Tuning a minibinder against a tetratricopeptide repeat protein

A lone tryptophan sits on a loop in the otherwise largely helical binding site of the target, a tetratricopeptide repeat protein from Actinomycetes. The binder has 85 residues. All structures and binding effects here are computed rather than measured.

Target sequence: MNALAEHHPHDPVAWPAYRMILPHALTLLDHAPPDTDTTRTSRLLNDLGHYLKGQGDLGTAIAYYARATDSHHRLSGPDHPDTLSLRSNLAGAYESAGDLGRAIPLFEATLADAERVLGSDHPTTRTIRSNLDKARST

Starting binder, the initial running best: SPPPTSAENEGMLADYIAVYAAENGISEAEAKRELEGVEDPPDPNYDPGQPPSPRDFLQHMLAVAFKLAKEQLPEAIERERRARQ

This is the structural model for those sequences.
Amino acid sequence: MNALAEHHPHDPVAWPAYRMILPHALTLLDHAPPDTDTTRTSRLLNDLGHYLKGQGDLGTAIAYYARATDSHHRLSGPDHPDTLSLRSNLAGAYESAGDLGRAIPLFEATLADAERVLGSDHPTTRTIRSNLDKARST
Amino acid sequence: SPPPTSAENEGMLADYIAVYAAENGISEAEAKRELEGVEDPPDPNYDPGQPPSPRDFLQHMLAVAFKLAKEQLPEAIERERRARQ
């Protein structure tokens, strides 16, 4: 039997497995030194950022997105498409928190870097541009 | 908040194995071996800009958390420290 069949696909809070393991996993992450983060850890931090943003815990989401960005930058470099996407996620979290003073400059810097490195037509660049346009209409 | 105790880590390792085994349709012995040794290859479809599916999120969380819990056990820390000398 597939345990996932009992869950709401888009709401991991109701998922019994998440409720069982998540608090301990968060505690483990919070005590792992950030300079030991791997790209797999960076992905988990980003995934947690998405989850926590969806739950309305924007402060913690911002912290996890920032750590994911810093670690991926260290491991794969500032110009990697995933690093640029993580910067865009962080800016999106600031936007969701109503902090446009941080969100918009971060989107602008990230877009400029993506255009320079990846080109205007790259999917990552297009996504960042769309996110910036949305933040400016807010 | 305080770090997890060794007892908390030990109890959660069994829970991670049980959840991983159930989600992947394998035995707990096989789940333990996979969590201890298997490095997942890069996922070419991973998009950092999108929320993961609940299944992908759980799978990845288990893999990372299991390794972190093992690395934070006192005897594992001491063994790793001596190996570096």
């Amino acid at each position: 039997m597939n345990a996932l069949a009992e869950h709401h696909p888009h709401d991991p809070v109701a998922w019994p497995a998440y409720r069982m393991i998540l608090p301990h996993a968060l505690t483990l992450l919070d005590h792992a030194p950030p300079d030991t983060d791997t790209t797999r850890t960076s992905r988990l931090l980003n995934d947690l950022g998405h989850y926590l943003k969806g739950q309305g815990d924007l402060g913690t989401a911002i912290a996890y997105y920032a750590r994911a960005t810093d670690s991926h930058h260290r491991l794969s470099g500032p110009d990697h498409p995933d690093t640029l996407s993580l910067r865009s996620n962080l800016a999106g979290a600031y936007e969701s928190a109503g902090d446009l003073g941080r969100a918009i400059p971060l989107f602008e810097a990230t877009l400029a870097d993506a255009e320079r490195v990846l080109g205007s037509d790259h999917p990552t660049t297009r996504t960042i541009r769309s996110n910036l346009d949305k933040a400016r209409s807010t | 908040s305080p770090p997890p105790t060794s007892a908390e880590n030990e109890g959660m390792l069994a829970d991670y194995i049980a959840v991983y085994a159930a989600e992947n349709g394998i035995s707990e012995a096989e789940a333990k071996r996979e969590l201890e040794g298997v490095e997942d290859p890069p996922d070419p479809n991973y998009d950092p800009g999108q929320p993961p599916s609940p299944r992908d999120f759980l799978q990845h969380m288990l893999a990372v958390a299991f390794k972190l819990a093992k690395e934070q056990l006192p005897e594992a820390i001491e063994r790793e420290r001596r190996a570096r000398q």

Mutations are always in the binder, and each variant is built on the running best.

Problem: Loop residue Val38 grazes target Arg40, while loop residue Pro48 rests on target Asp82 and Ser85. Would Val38 to Glu with Pro48 to Trp give a better predicted binder?

Solution: Yes, a better predicted binder, and the new running best. Glu38 makes no steady contact. Trp48 keeps the backbone hydrogen bonds to target Asn46, His50 and Asn89, reaches Ser42, Arg43, His72 and Leu86, and hydrogen-bonds to Asp82. Its broad ring probably fills space that proline leaves empty, though the mutations are not separated.

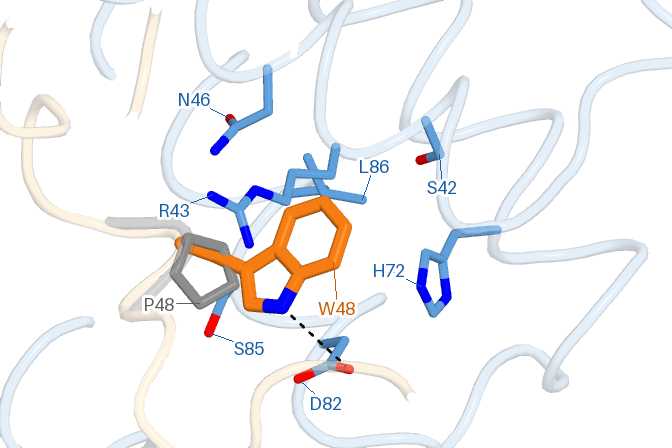
Pro48 to Trp near target Arg43, His72, Asp82 and Leu86, with the old side chain gray, the new orange and target residues blue. Here and below, any dashes link polar atoms that lie close in one sampled model; only those that persist from model to model count as bonds in the text.

Problem: Tyr16, in helix 1, touches target Ile21 and hydrogen-bonds to His24; Ala63, in helix 3, has no steady contact. Does Tyr16 to Ile with Ala63 to Pro improve predicted affinity?

Solution: Yes, better predicted affinity, and both mutations carry forward. Ile16 only brushes target Ile21 and Leu28, and Pro63 stays clear. Binder Asp15 now hydrogen-bonds to target His24, and binder Met12 reaches target Leu28, so helix 1 may settle more comfortably.

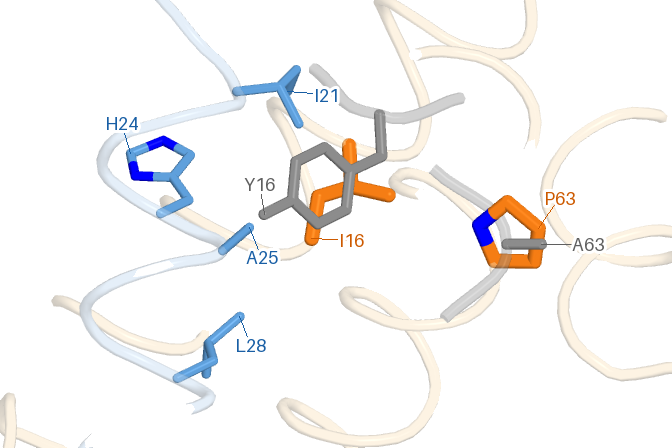
Tyr16 to Ile and Ala63 to Pro, with target Ile21, His24, Ala25 and Leu28.

Problem: Glu23, in helix 1, skims target Ala17. Loop residue Tyr46 lies against target Arg43 and hydrogen-bonds to Asn46 and Asp47. Does Glu23 to Met with Tyr46 to Arg improve or worsen modelled binding?

Solution: It worsens modelled binding. Met23 finds no steady partner. Arg46 loses tyrosine's hydrogen bonds and puts positive charge beside target Arg43, a likely repulsion.

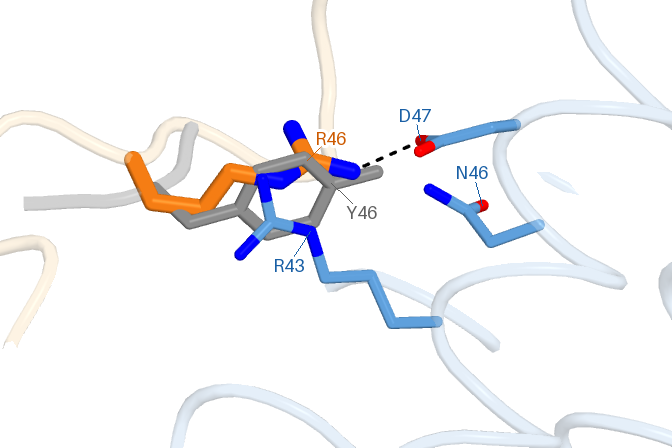
Tyr46 to Arg, with target Arg43, Asn46 and Asp47.

Problem: Trp48 spans target residues from Ser42 to Leu86, and loop residue Pro52 touches target Asp47. Sort Trp48 to His with Pro52 to Lys by prediction: stronger, weaker or no change?

Solution: A weaker predicted binder. His48 keeps the backbone bonds but loses target Ser42, Arg43, His72 and the Asp82 hydrogen bond, suggesting its ring is too small. Lys52 leaves target Asp47 despite their opposite charges.

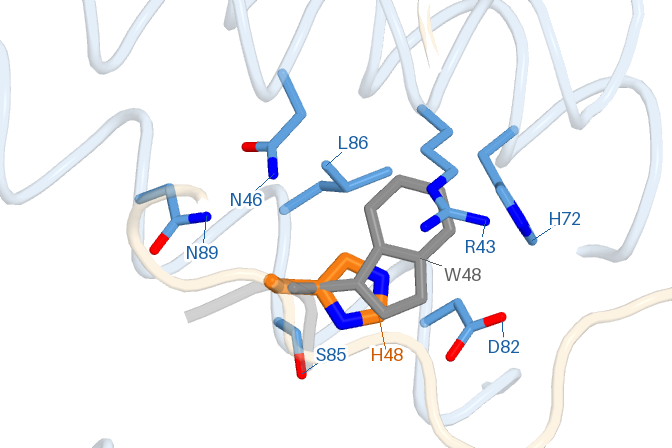
Trp48 to His, with target Arg43, His72, Asp82 and Leu86.

Problem: Loop residue Pro42 has no steady contact; Leu68, in helix 3, nestles against target Leu28 and Leu29. Would Pro42 to Leu with Leu68 to Phe be expected to bind better?

Solution: No, a far worse predicted binder. Leu42 gains target Thr39, Arg40 and Arg43, while Phe68 trades Leu29 for His31 and Ala32. The ring may fit poorly where leucine sat, and losing proline may loosen the loop.

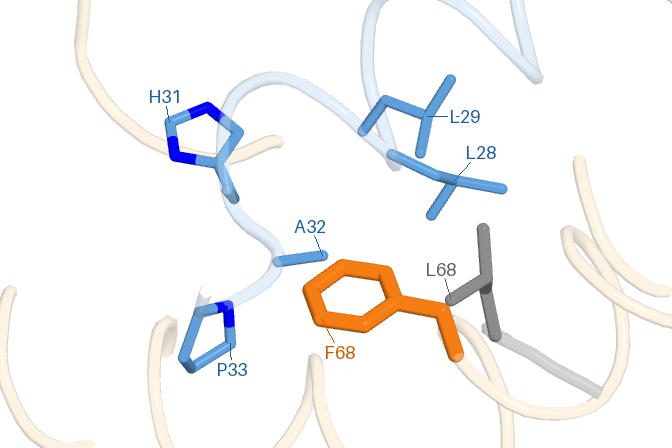
Leu68 to Phe, with target Leu28, Leu29, His31 and Ala32.

Problem: Asp15, in helix 1, touches target Met20 and hydrogen-bonds to His24; Pro54, in helix 3, meets target Trp15. Does Asp15 to Phe with Pro54 to Phe raise computed affinity?

Solution: No, poorer computed affinity. Phe15 lies against target Met20 and Ile21, and Phe54 shifts from target Trp15 to Tyr18. The added hydrophobic surface apparently cannot replace the lost contacts with His24 and Trp15.

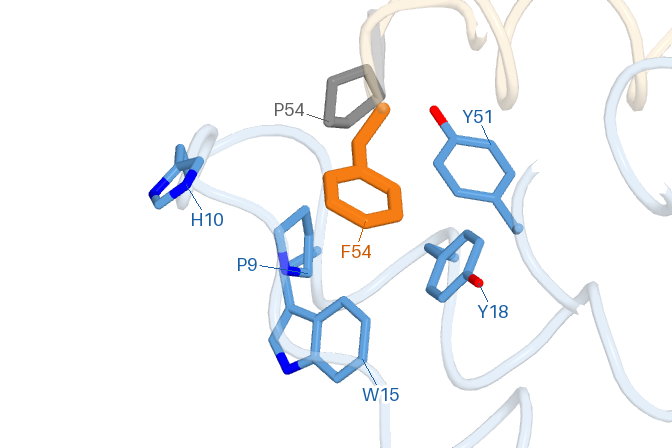
Pro54 to Phe, with target Trp15, Tyr18 and Tyr51.

Problem: In helix 3, Arg55 grazes target Trp15 and Ala69 touches target Leu28. Does Arg55 to Leu with Ala69 to Trp help or harm predicted binding?

Solution: It harms predicted binding greatly. Leu55 has no steady contact, and Trp69 still meets only target Leu28. Its bulk may crowd a spot suited to alanine.

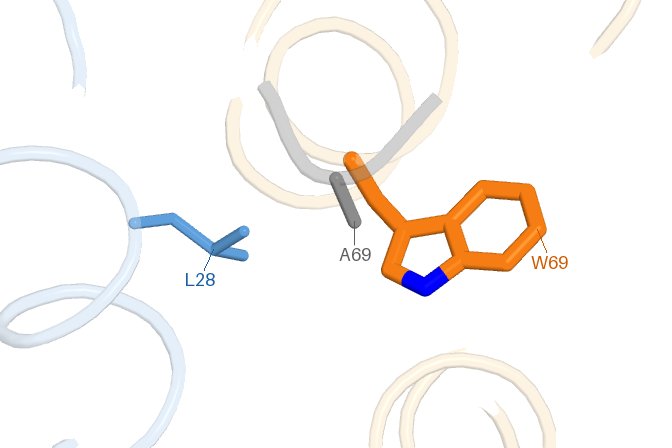
Ala69 to Trp, with target Leu28.

Problem: Arg55 skims target Trp15, and Leu73, also in helix 3, rests on target Leu28 and His31. Is Arg55 to Trp with Leu73 to Phe predicted to be stronger, weaker or unchanged?

Solution: A weaker predicted binder. Neither ring holds a steady contact, and binder His60 slips off target Arg40 and Leu44. Losing leucine's hydrophobic contacts plausibly contributes.

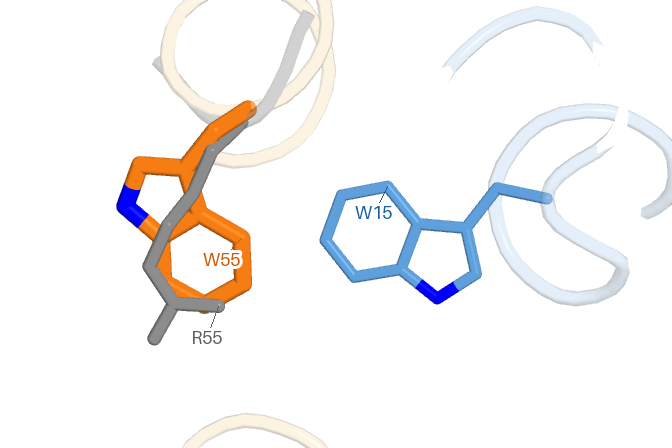
Arg55 to Trp, with target Trp15.

Problem: Tyr46 hydrogen-bonds to target Asn46 and Asp47, and Pro54 leans on target Trp15. Would Tyr46 to His with Pro54 to Ser make a better binder in the model?

Solution: No, an equivalent predicted binder, so the running best stands. His46 hydrogen-bonds to target Arg43 instead. Ser54 keeps target Trp15 and adds contact and a backbone hydrogen bond with Tyr18. These gains may offset the lost bonds.

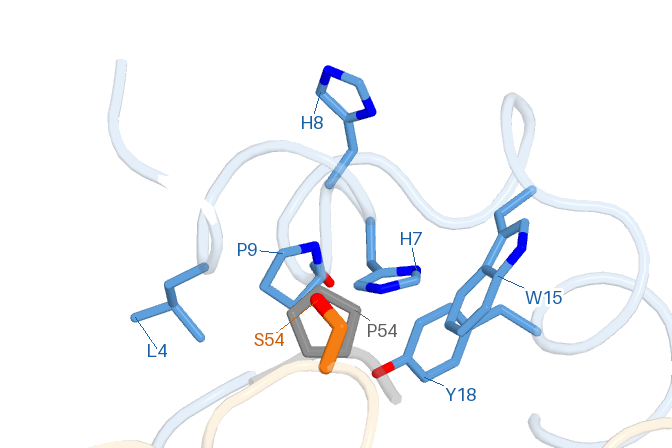
Pro54 to Ser, with target Pro9, Trp15 and Tyr18.

Problem: In helix 3, Met61 sits among target Ile21, Leu22, Ala25 and Leu44, and Gln72 touches target Ala32 and Thr36. Does Met61 to Phe with Gln72 to Asp give better expected affinity?

Solution: No, far poorer expected affinity. Phe61 loses target Leu22, and the shorter Asp72 hardly reaches Ala32 or Thr36. Flexible methionine probably follows this hydrophobic hollow better than a rigid ring.

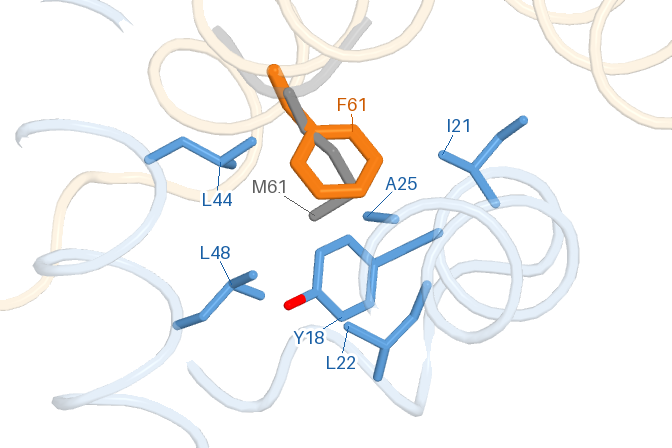
Met61 to Phe, with target Ile21, Leu22, Ala25 and Leu44.

Problem: Pro42 has no steady partner, and Ala69 touches target Leu28. Does Pro42 to Gln with Ala69 to Tyr improve or worsen computed binding?

Solution: It worsens computed binding sharply. Gln42 stays clear. Tyr69 keeps target Leu28 and hydrogen-bonds to the His24 backbone, but binder Leu58 loses target Ile21 and binder His60 loses target Arg40. Bulk at 69 may displace helix 3, although replacing Pro42 could also matter.

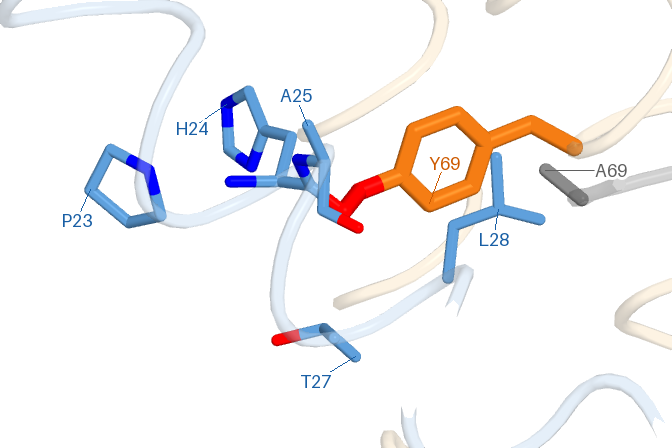
Ala69 to Tyr, with target His24, Ala25 and Leu28.

Problem: Pro4, in the opening loop, touches target Thr27 and His31, and Asp15 hydrogen-bonds to target His24. Where does prediction put Pro4 to Met with Asp15 to Gly: stronger, weaker or no change?

Solution: A much weaker predicted binder. Met4 adds target Leu28, but Gly15 gives up Met20 and His24. Glycine may also destabilize helix 1.

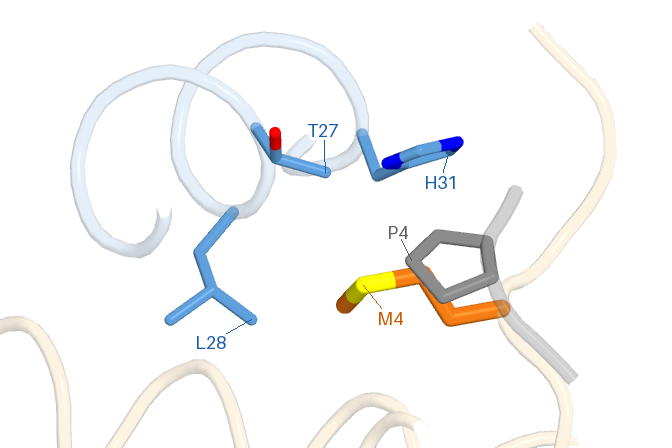
Pro4 to Met, with target Thr27, Leu28 and His31.

Problem: Pro4 rests on target Thr27 and His31, and loop residue Gln50 brushes target His50. Would Pro4 to Leu with Gln50 to Ser give a better predicted binder?

Solution: No, a worse predicted binder. Leu4 keeps only target His31, and Ser50 remains marginal. As with Met4, binder Pro3 loses target His31, suggesting that proline at 4 holds this segment in shape.

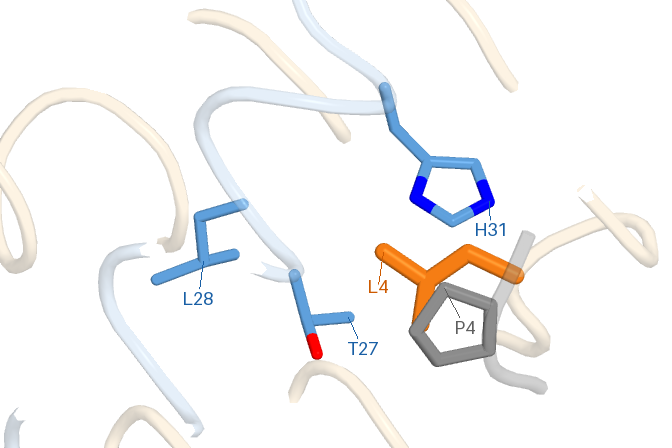
Pro4 to Leu, with target Thr27, Leu28 and His31.

Problem: Ile16 grazes target Ile21 and Leu28, while Trp48 hydrogen-bonds to target Asp82 and reaches His72. Does reverting Ile16 to Tyr and Trp48 to Pro increase modelled affinity?

Solution: No, poorer modelled affinity. Tyr16 regains its bond to target His24 as binder Asp15 loses its own, and Pro48 covers less surface. Glu38 and Pro63 remain, so Ile16, Trp48 or both evidently matter.

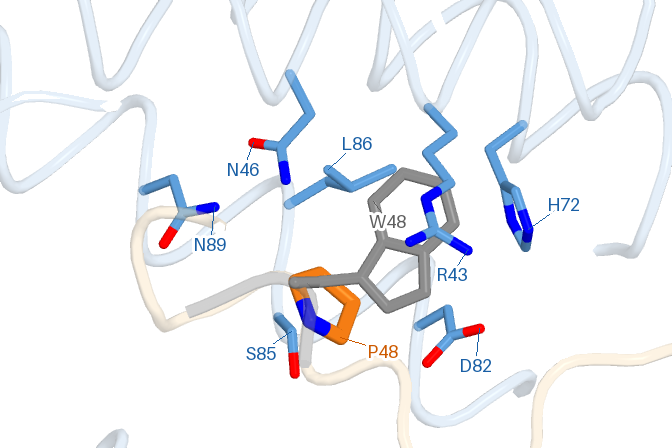
Trp48 to Pro, with target Arg43, His72, Asp82 and Leu86.

Problem: Pro2, in the opening loop, skims target His31, and Pro52 touches target Asp47. Is Pro2 to Lys with Pro52 to Phe expected to improve or worsen binding?

Solution: It is expected to worsen binding greatly. Lys2 makes a backbone hydrogen bond to target His31. Phe52 reaches target Tyr51, but binder Phe57 loses that partner and binder Pro51 loses target His50. Pro52 may be needed to shape the approach to helix 3.

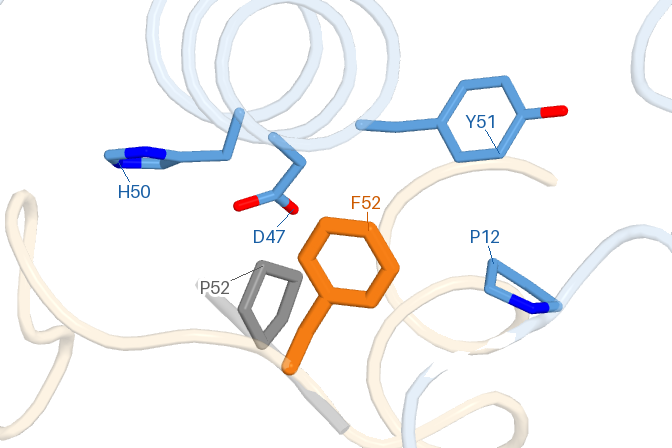
Pro52 to Phe, with target Asp47, His50 and Tyr51.

Problem: Asp15 hydrogen-bonds to target His24. His60, in helix 3, touches target Arg40, Arg43 and Leu44 and hydrogen-bonds to the Arg40 backbone. Sort Asp15 to Leu with His60 to Tyr: predicted stronger, weaker or no change?

Solution: A weaker predicted binder. Leu15 meets target Met20 and Ile21, and Tyr60 keeps histidine's neighbors, but both hydrogen bonds vanish, the likely cost.

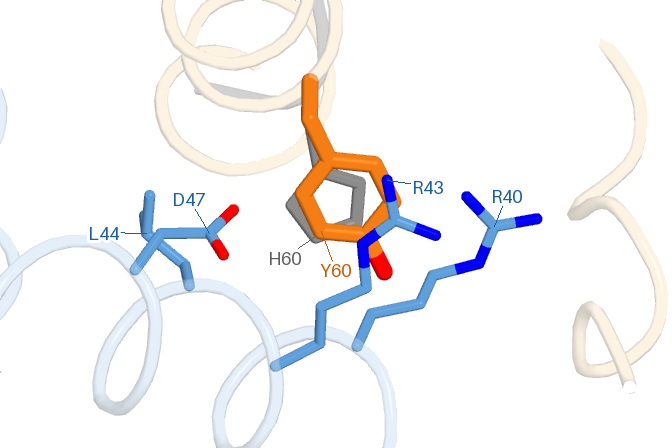
His60 to Tyr, with target Arg40, Arg43, Leu44 and Asp47.

The best design overall carries Tyr16 to Ile, Val38 to Glu, Pro48 to Trp and Ala63 to Pro. It is predicted to bind better than the start, with a confidently modelled interface.

Final binder: SPPPTSAENEGMLADIIAVYAAENGISEAEAKRELEGEEDPPDPNYDWGQPPSPRDFLQHMLPVAFKLAKEQLPEAIERERRARQ

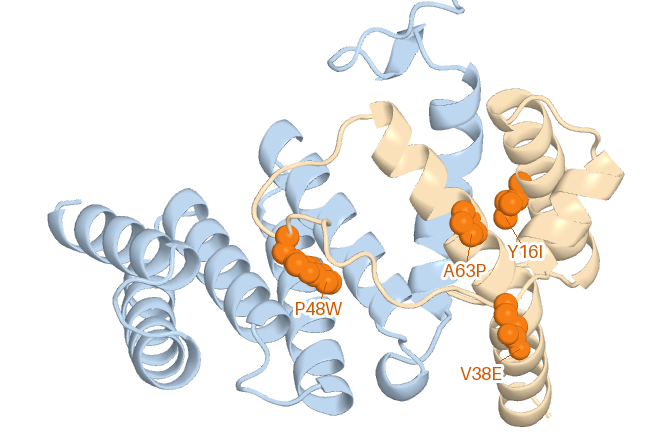
The final complex, with the target pale blue, the binder pale orange and side chains that differ from the start as orange spheres.

Because mutations come in pairs, lessons about single positions are inferences. The predictions favor a hydrophobic face on binder helix 3, with Phe57, flexible Met61, Leu68, small Ala69 and Leu73 covering the target from Tyr18 to Leu29 and around Leu44. They favor tryptophan at binder position 48, hydrogen-bonding to target Asp82, and isoleucine over tyrosine at 16.

Polar partners appear to matter too: binder Asp15 for target His24, binder His60 for the target Arg40 backbone, and tyrosine or perhaps histidine at 46. Position 54 seems to suit a small residue beside target Trp15. The predictions discourage new aromatic rings along helix 3, positive charge beside target Arg43, and replacing the binder's prolines at 4, 42 and 52.